Client: One arginine, in a loop of my target, peptidase M15 from Prevotella intermedia, is surrounded by binder side chains.

Target sequence: MYTKLHSQKNTPFSQPLGKYFNLSELVASDTAKRNKIDNTPTKQVIENLTYLVKNILDPARQELGEPITITSGFRCRKLNTLVGGALYSKHIQGKAADIHIKSKEYGQKLFDILSKNKKVDTLLYEHNKLGTTWLHVSWNENPRNLCIRDYRV

Starting minibinder: QIERLERKLERLYERFKKNPGDPKLIEELYRLFIELFRIVGDHRFPYPDDDNDFDRDDDNPDDDEEDEEEYEERERLLDDLAEIFKEFQRELEA

What holds it?

Consultant: That is target Arg144. The binder's third helix offers it salt bridges from Glu75 and Asp79, and packing from Leu78 and Ala82. All structures and outcomes here are computed predictions, not measurements.

Client: Can Asp42Ser/Phe54Lys be regarded as beneficial for engaging the target?

Consultant: No, it is predicted to be detrimental. Binder loop residue Asp42 rests against target Ser89 and Lys90, while Phe54 has no consistent contact. Serine may forfeit attraction to that lysine, but the variant cannot be placed reliably. The starting design remains the running best.

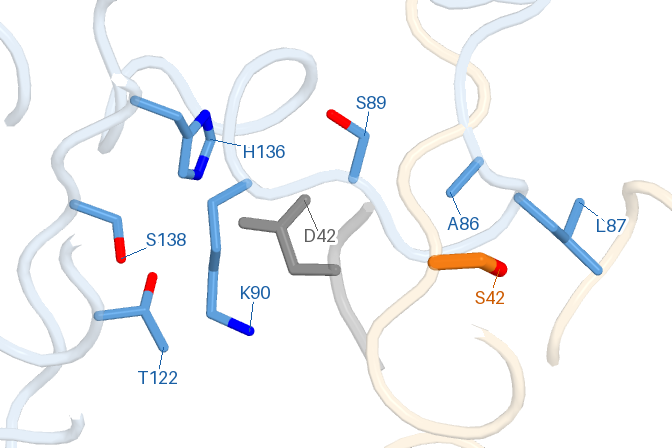
Asp42Ser overlaid on the earlier pose near target Ser89 and Lys90, with the old side chain gray, the new orange and target residues blue. In every panel, a dashed line is a polar contact in that particular model; the discussion ignores those that don't recur across predictions.

Client: Does Asp42Gly/Pro48Gln/Phe85Asn help or hurt?

Consultant: It hurts predicted binding and leaves the pose uncertain. Phe85, on the third helix, covers target Leu146 and Ile148, a greasy patch ill suited to polar asparagine. The loop substitutions could also contribute.

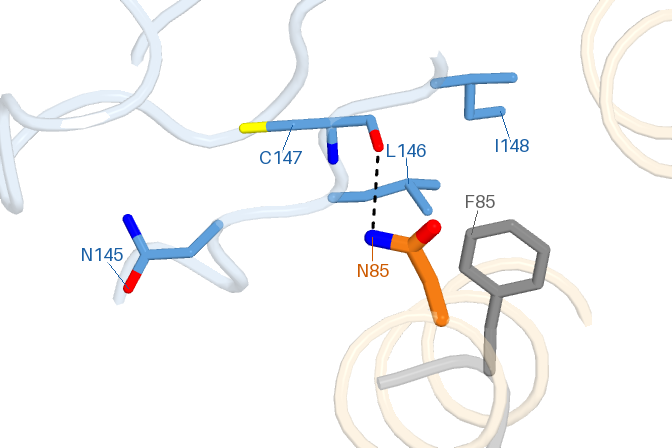
Phe85Asn beside target Leu146 and Ile148.

Client: Glu27Lys/Gly41Glu: good idea or bad?

Consultant: Good idea; predicted affinity rises, making this the running best. Both sit on the second helix, where position 27 has no lasting contact and 41 only grazes target Ala86, before and after. The binder shifts: Phe37 gains target Tyr151, while Tyr30 loses packing on target Asp150 and Glu70 its hydrogen bond to target Tyr88. These contacts don't clearly explain the gain.

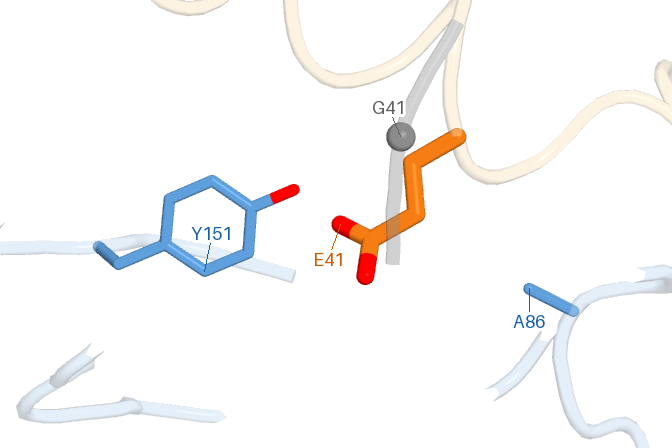
Gly41Glu with target Ala86 and Tyr151.

Client: Tighter or looser after Tyr30Val/Glu41Gln/Glu75Lys?

Consultant: Much looser, by prediction, with no dependable pose. Glu75 forms salt bridges with target Lys90 and Arg144 and hydrogen-bonds to target Asn140, so lysine probably brings repulsion. Valine also cannot reproduce Tyr30's hydrogen bond to the target Asp150 backbone.

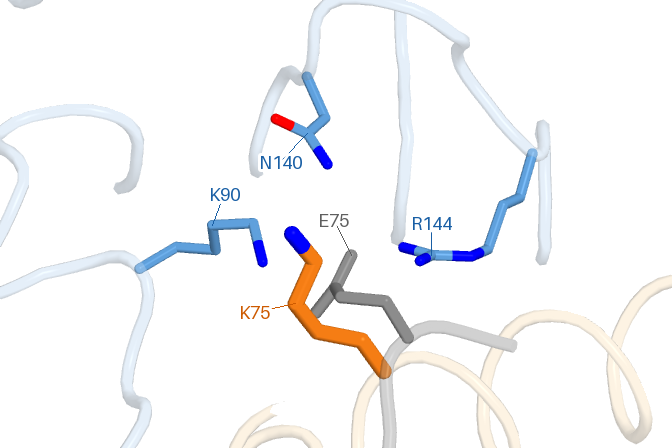
Glu75Lys overlaid on the earlier pose by target Lys90, Asn140 and Arg144.

Client: True or false: compared with the running best, Pro48Gln/Phe85Asn changes binding very little.

Consultant: False; predicted binding deteriorates sharply, and placement becomes unreliable. Pro48 has no regular target contact, so I suspect the lost ring over target Leu146 and Ile148, though proline may help shape its loop.

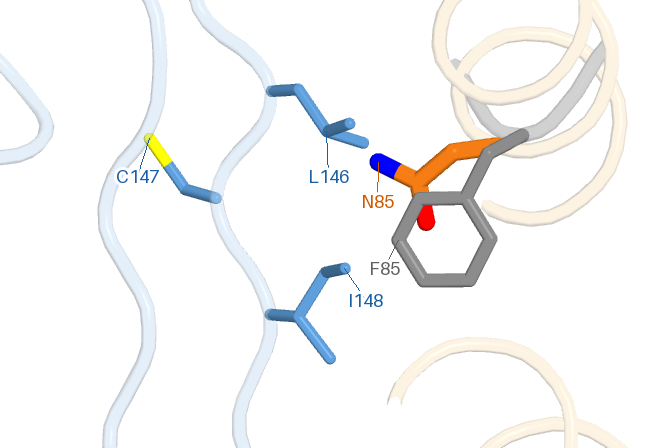
Phe85Asn next to target Leu146, Cys147 and Ile148.

Client: Any binding benefit from Phe37Met/Glu66Met?

Consultant: No predicted benefit, no harm, so it isn't kept. On the second helix, Met37 retains target Leu146 and Tyr151 but loses Leu124 and Ile148. Loop residue 66 still lies against target Tyr88, which binder Glu70 also engages in the shifted pose. Flexible, hydrophobic methionine seems a passable replacement.

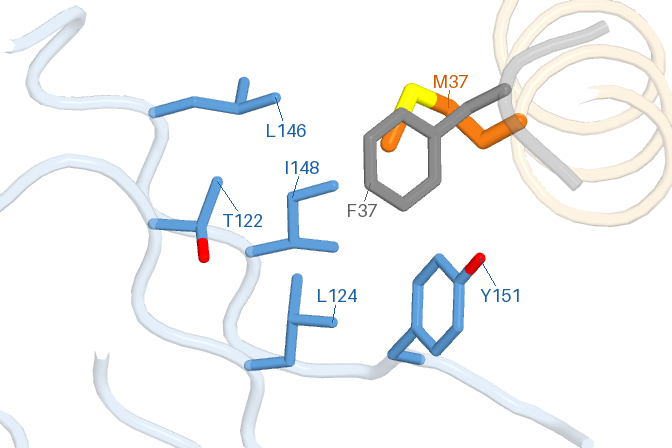
Phe37Met among target Leu124, Leu146, Ile148 and Tyr151.

Client: Can Arg31Lys/Asp42Gly/Asn60Pro be considered beneficial?

Consultant: Yes, greatly so in the prediction, and it becomes the running best. Asp42 only brushed target Ala86; Gly42 forms a backbone-to-backbone hydrogen bond with target Leu87, and Glu41 gains one with target Tyr88. Tyr30 regains its packing, though Phe37 leaves target Ile148 and Tyr71 leaves target Tyr88. Glycine's flexibility plausibly lets the backbones meet. Positions 31 and 60 make no lasting contact, but may contribute, and Gly42 appeared earlier in a losing combination.

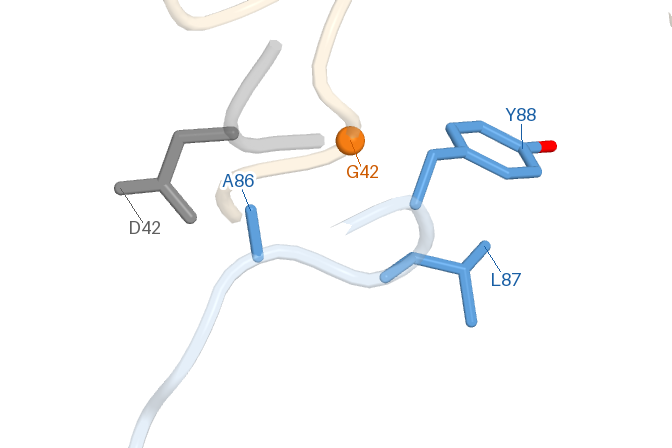
Asp42Gly alongside target Ala86, Leu87 and Tyr88.

Client: Does Ile34His/Pro61Asp/Asp62Pro help or hurt?

Consultant: It hurts badly, as modelled. His34, on the second helix, keeps isoleucine's contact with target Tyr151 and adds packing and a hydrogen bond to the backbone of target Arg152. But the binder moves, taking Tyr30 off target Asp150 and Phe33 off target Leu146, which may outweigh the additions. Loop positions 61 and 62 stay off the interface.

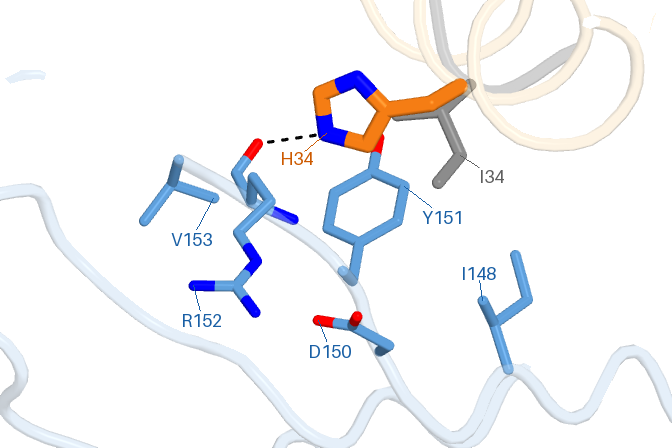
Ile34His near target Tyr151 and Arg152.

Client: Asp50Tyr/Leu78Phe/Phe85Asn: good idea or bad?

Consultant: Bad idea; predicted binding drops steeply, with no trustworthy pose. Asp50 has no settled contact, but phenylalanine may crowd target Arg144 where Leu78 fits. Every variant carrying Asn85 loses ground, suggesting its hydrophobic patch matters, although it is never tried alone.

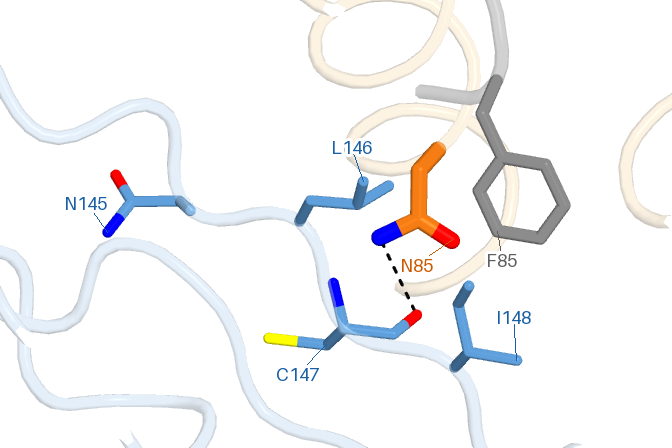
Phe85Asn facing target Leu146 and Ile148.

Client: Tighter or looser with Ile34His/Leu78Phe/Gln89Glu?

Consultant: Far looser is the prediction, and the pose is unresolved. His34 and Phe78 recur from losing variants. Gln89, on the third helix, hydrogen-bonds to the target Cys147 backbone, and glutamate cannot donate such a bond. Any of these could be responsible.

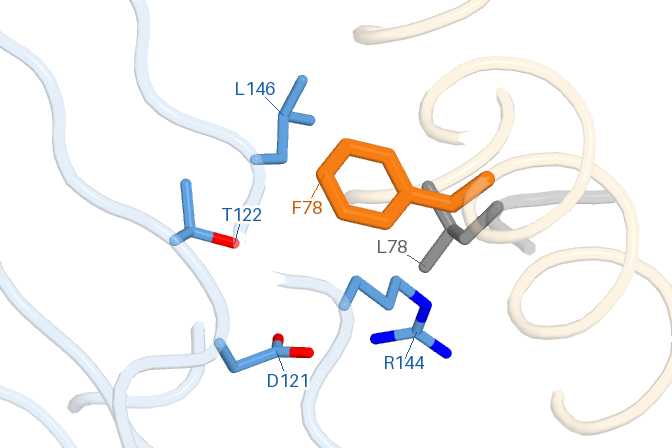
Leu78Phe overlaid on the earlier pose near target Arg144 and Leu146.

Client: True or false: Tyr30Phe/His43Leu leaves binding much like that of the running best.

Consultant: False; modelled binding deteriorates. Phe30 packs against target Ile148 and Asp150 but lacks the hydroxyl for the hydrogen bond. Leu43 touches target Ala86 as histidine did, yet Gly42 next door loses its backbone bond, Arg38 leaves target Tyr151 and Glu66 leaves target Tyr88. Packing apparently doesn't make up for these losses.

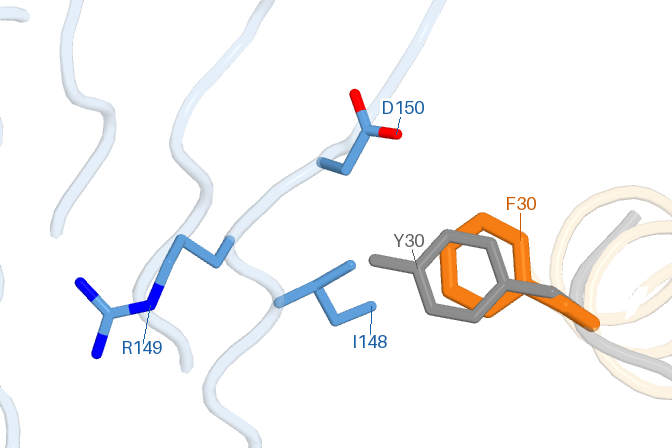
Tyr30Phe by target Ile148, Arg149 and Asp150.

Client: Any benefit from Ile34Phe/Glu66Lys/Lys86His?

Consultant: None. It's a large predicted liability, without a credible pose. Phenylalanine may be too bulky against target Tyr151, Glu66Lys reverses a charge beside target Tyr88, and histidine may fall short of the target Arg144 backbone, to which binder Lys86 hydrogen-bonds.

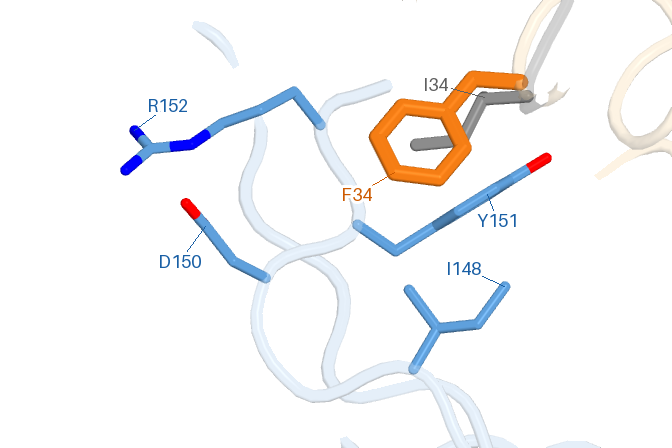
Ile34Phe near target Ile148 and Tyr151.

Client: Can Glu28Lys/Pro61Asp/Asp63Asn be called beneficial?

Consultant: No, it is computed to be strongly detrimental. Only Asp63 even skims the target, at Arg77, and asparagine loses that. Yet the pose moves, again pulling Tyr30 from target Asp150 and Phe33 from target Leu146. Both Pro61Asp variants do this, so proline may brace the binder's loop; the substituted residues' own contacts explain little.

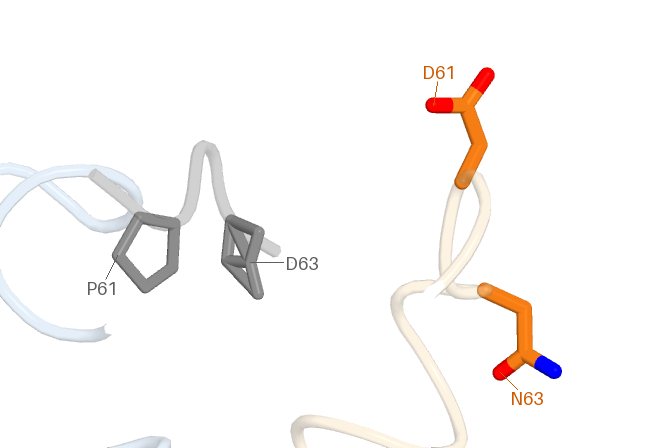
Asp63Asn and Pro61Asp, with the old binder overlaid on the new pose and no target residue near enough to draw.

Client: Does Ile34Val/Lys86Ile help or hurt?

Consultant: It hurts predicted binding severely, leaving no reliable placement. Valine offers target Tyr151 less surface, and isoleucine's side chain cannot hydrogen-bond to the target Arg144 backbone. Their effects can't be separated.

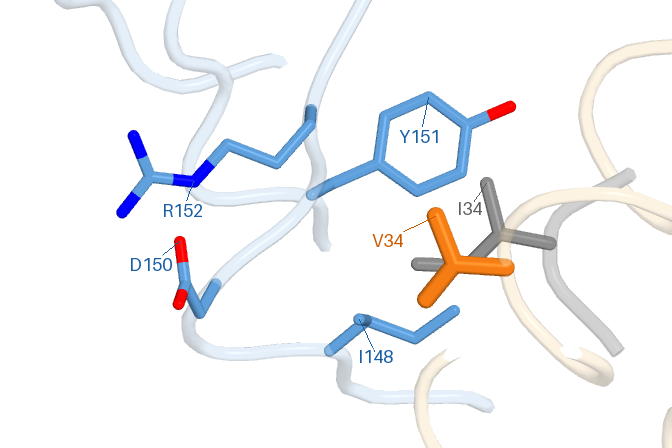
Ile34Val beside target Ile148 and Tyr151.

Client: Tyr30Ser/Arg38Trp: good idea or bad?

Consultant: Bad idea; expected binding falls a long way. In a shifted pose, Ser30 hydrogen-bonds to target Asp150 and the Tyr151 backbone. However, Trp38 gives up arginine's packing on Tyr151 and merely skirts target Leu124, Glu126 and Trp134. Binder Ile34 and Phe37 leave that tyrosine too, which the new bonds seemingly cannot offset.

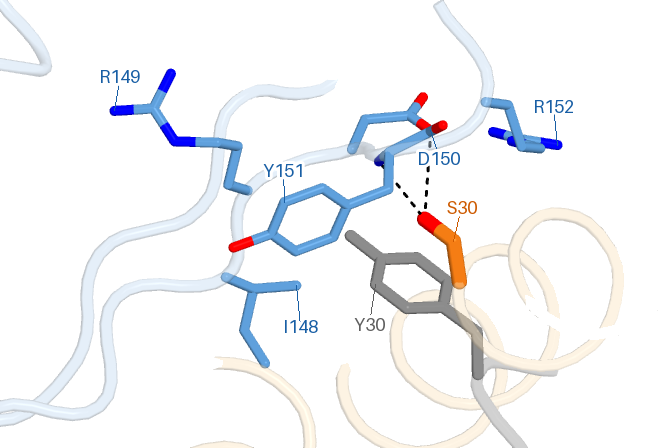
Tyr30Ser near target Asp150 and Tyr151.

Client: Tighter or looser after Glu41Ser/Asp67Thr/Ile84Leu?

Consultant: Much looser, in the model. The pose shifts, and Ser41 only glances off target Ala86 and Tyr88, losing Glu41's backbone bond. Positions 67 and 84 have no persistent contact either way. Serine has the same backbone atoms, so the loss probably reflects altered positioning.

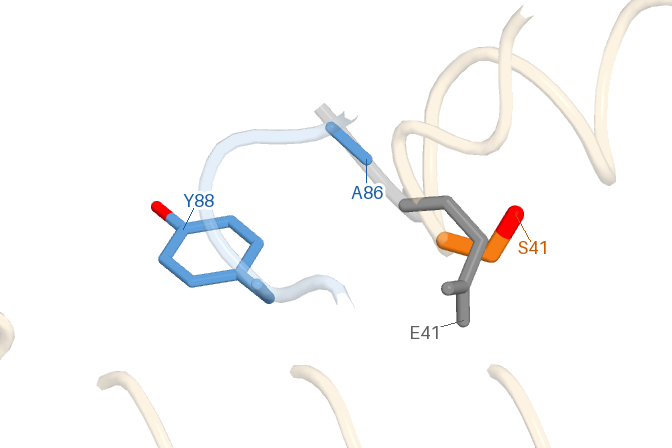
Glu41Ser with target Ala86 and Tyr88.

Client: Which design is best overall?

Consultant: The one carrying Glu27Lys/Arg31Lys/Gly41Glu/Asp42Gly/Asn60Pro, predicted to bind far better than the start, with a confidently modelled interface.

Final sequence: QIERLERKLERLYERFKKNPGDPKLIKELYKLFIELFRIVEGHRFPYPDDDNDFDRDDDPPDDDEEDEEEYEERERLLDDLAEIFKEFQRELEA

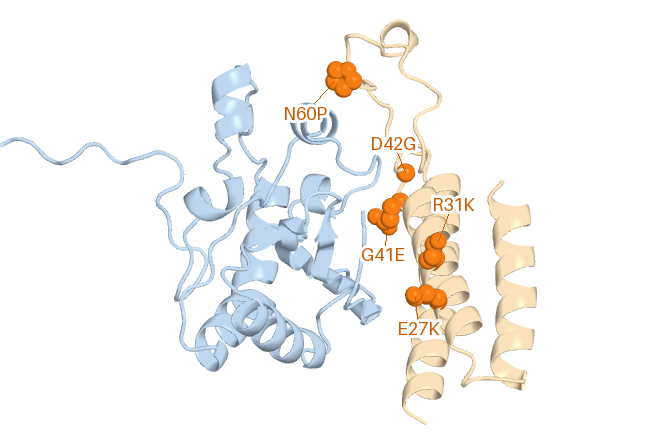
The whole final complex, target pale blue and binder pale orange, with side chains that differ from the start as orange spheres.

Client: So what does this target want?

Consultant: The predictions favor acidic binder residues at 75 and 79 facing target Arg144, with leucine at 78 and hydrogen-bond donors at 86 and 89. Target Leu146, Ile148 and Tyr151 suit hydrophobic cover from Phe33, Ile34, Phe37 and Phe85, with methionine apparently tolerated at 37 and Arg38 alongside. Tyr30 supplies both ring and hydroxyl at target Asp150, while Glu41 and Gly42 pair backbones with target Tyr88 and Leu87.

They disfavor variants with a positive charge at 75, a polar residue at 85, extra bulk at 78, or replacements for Tyr30, Ile34 or Pro61. Since substitutions always come in groups, these individual preferences remain inferences.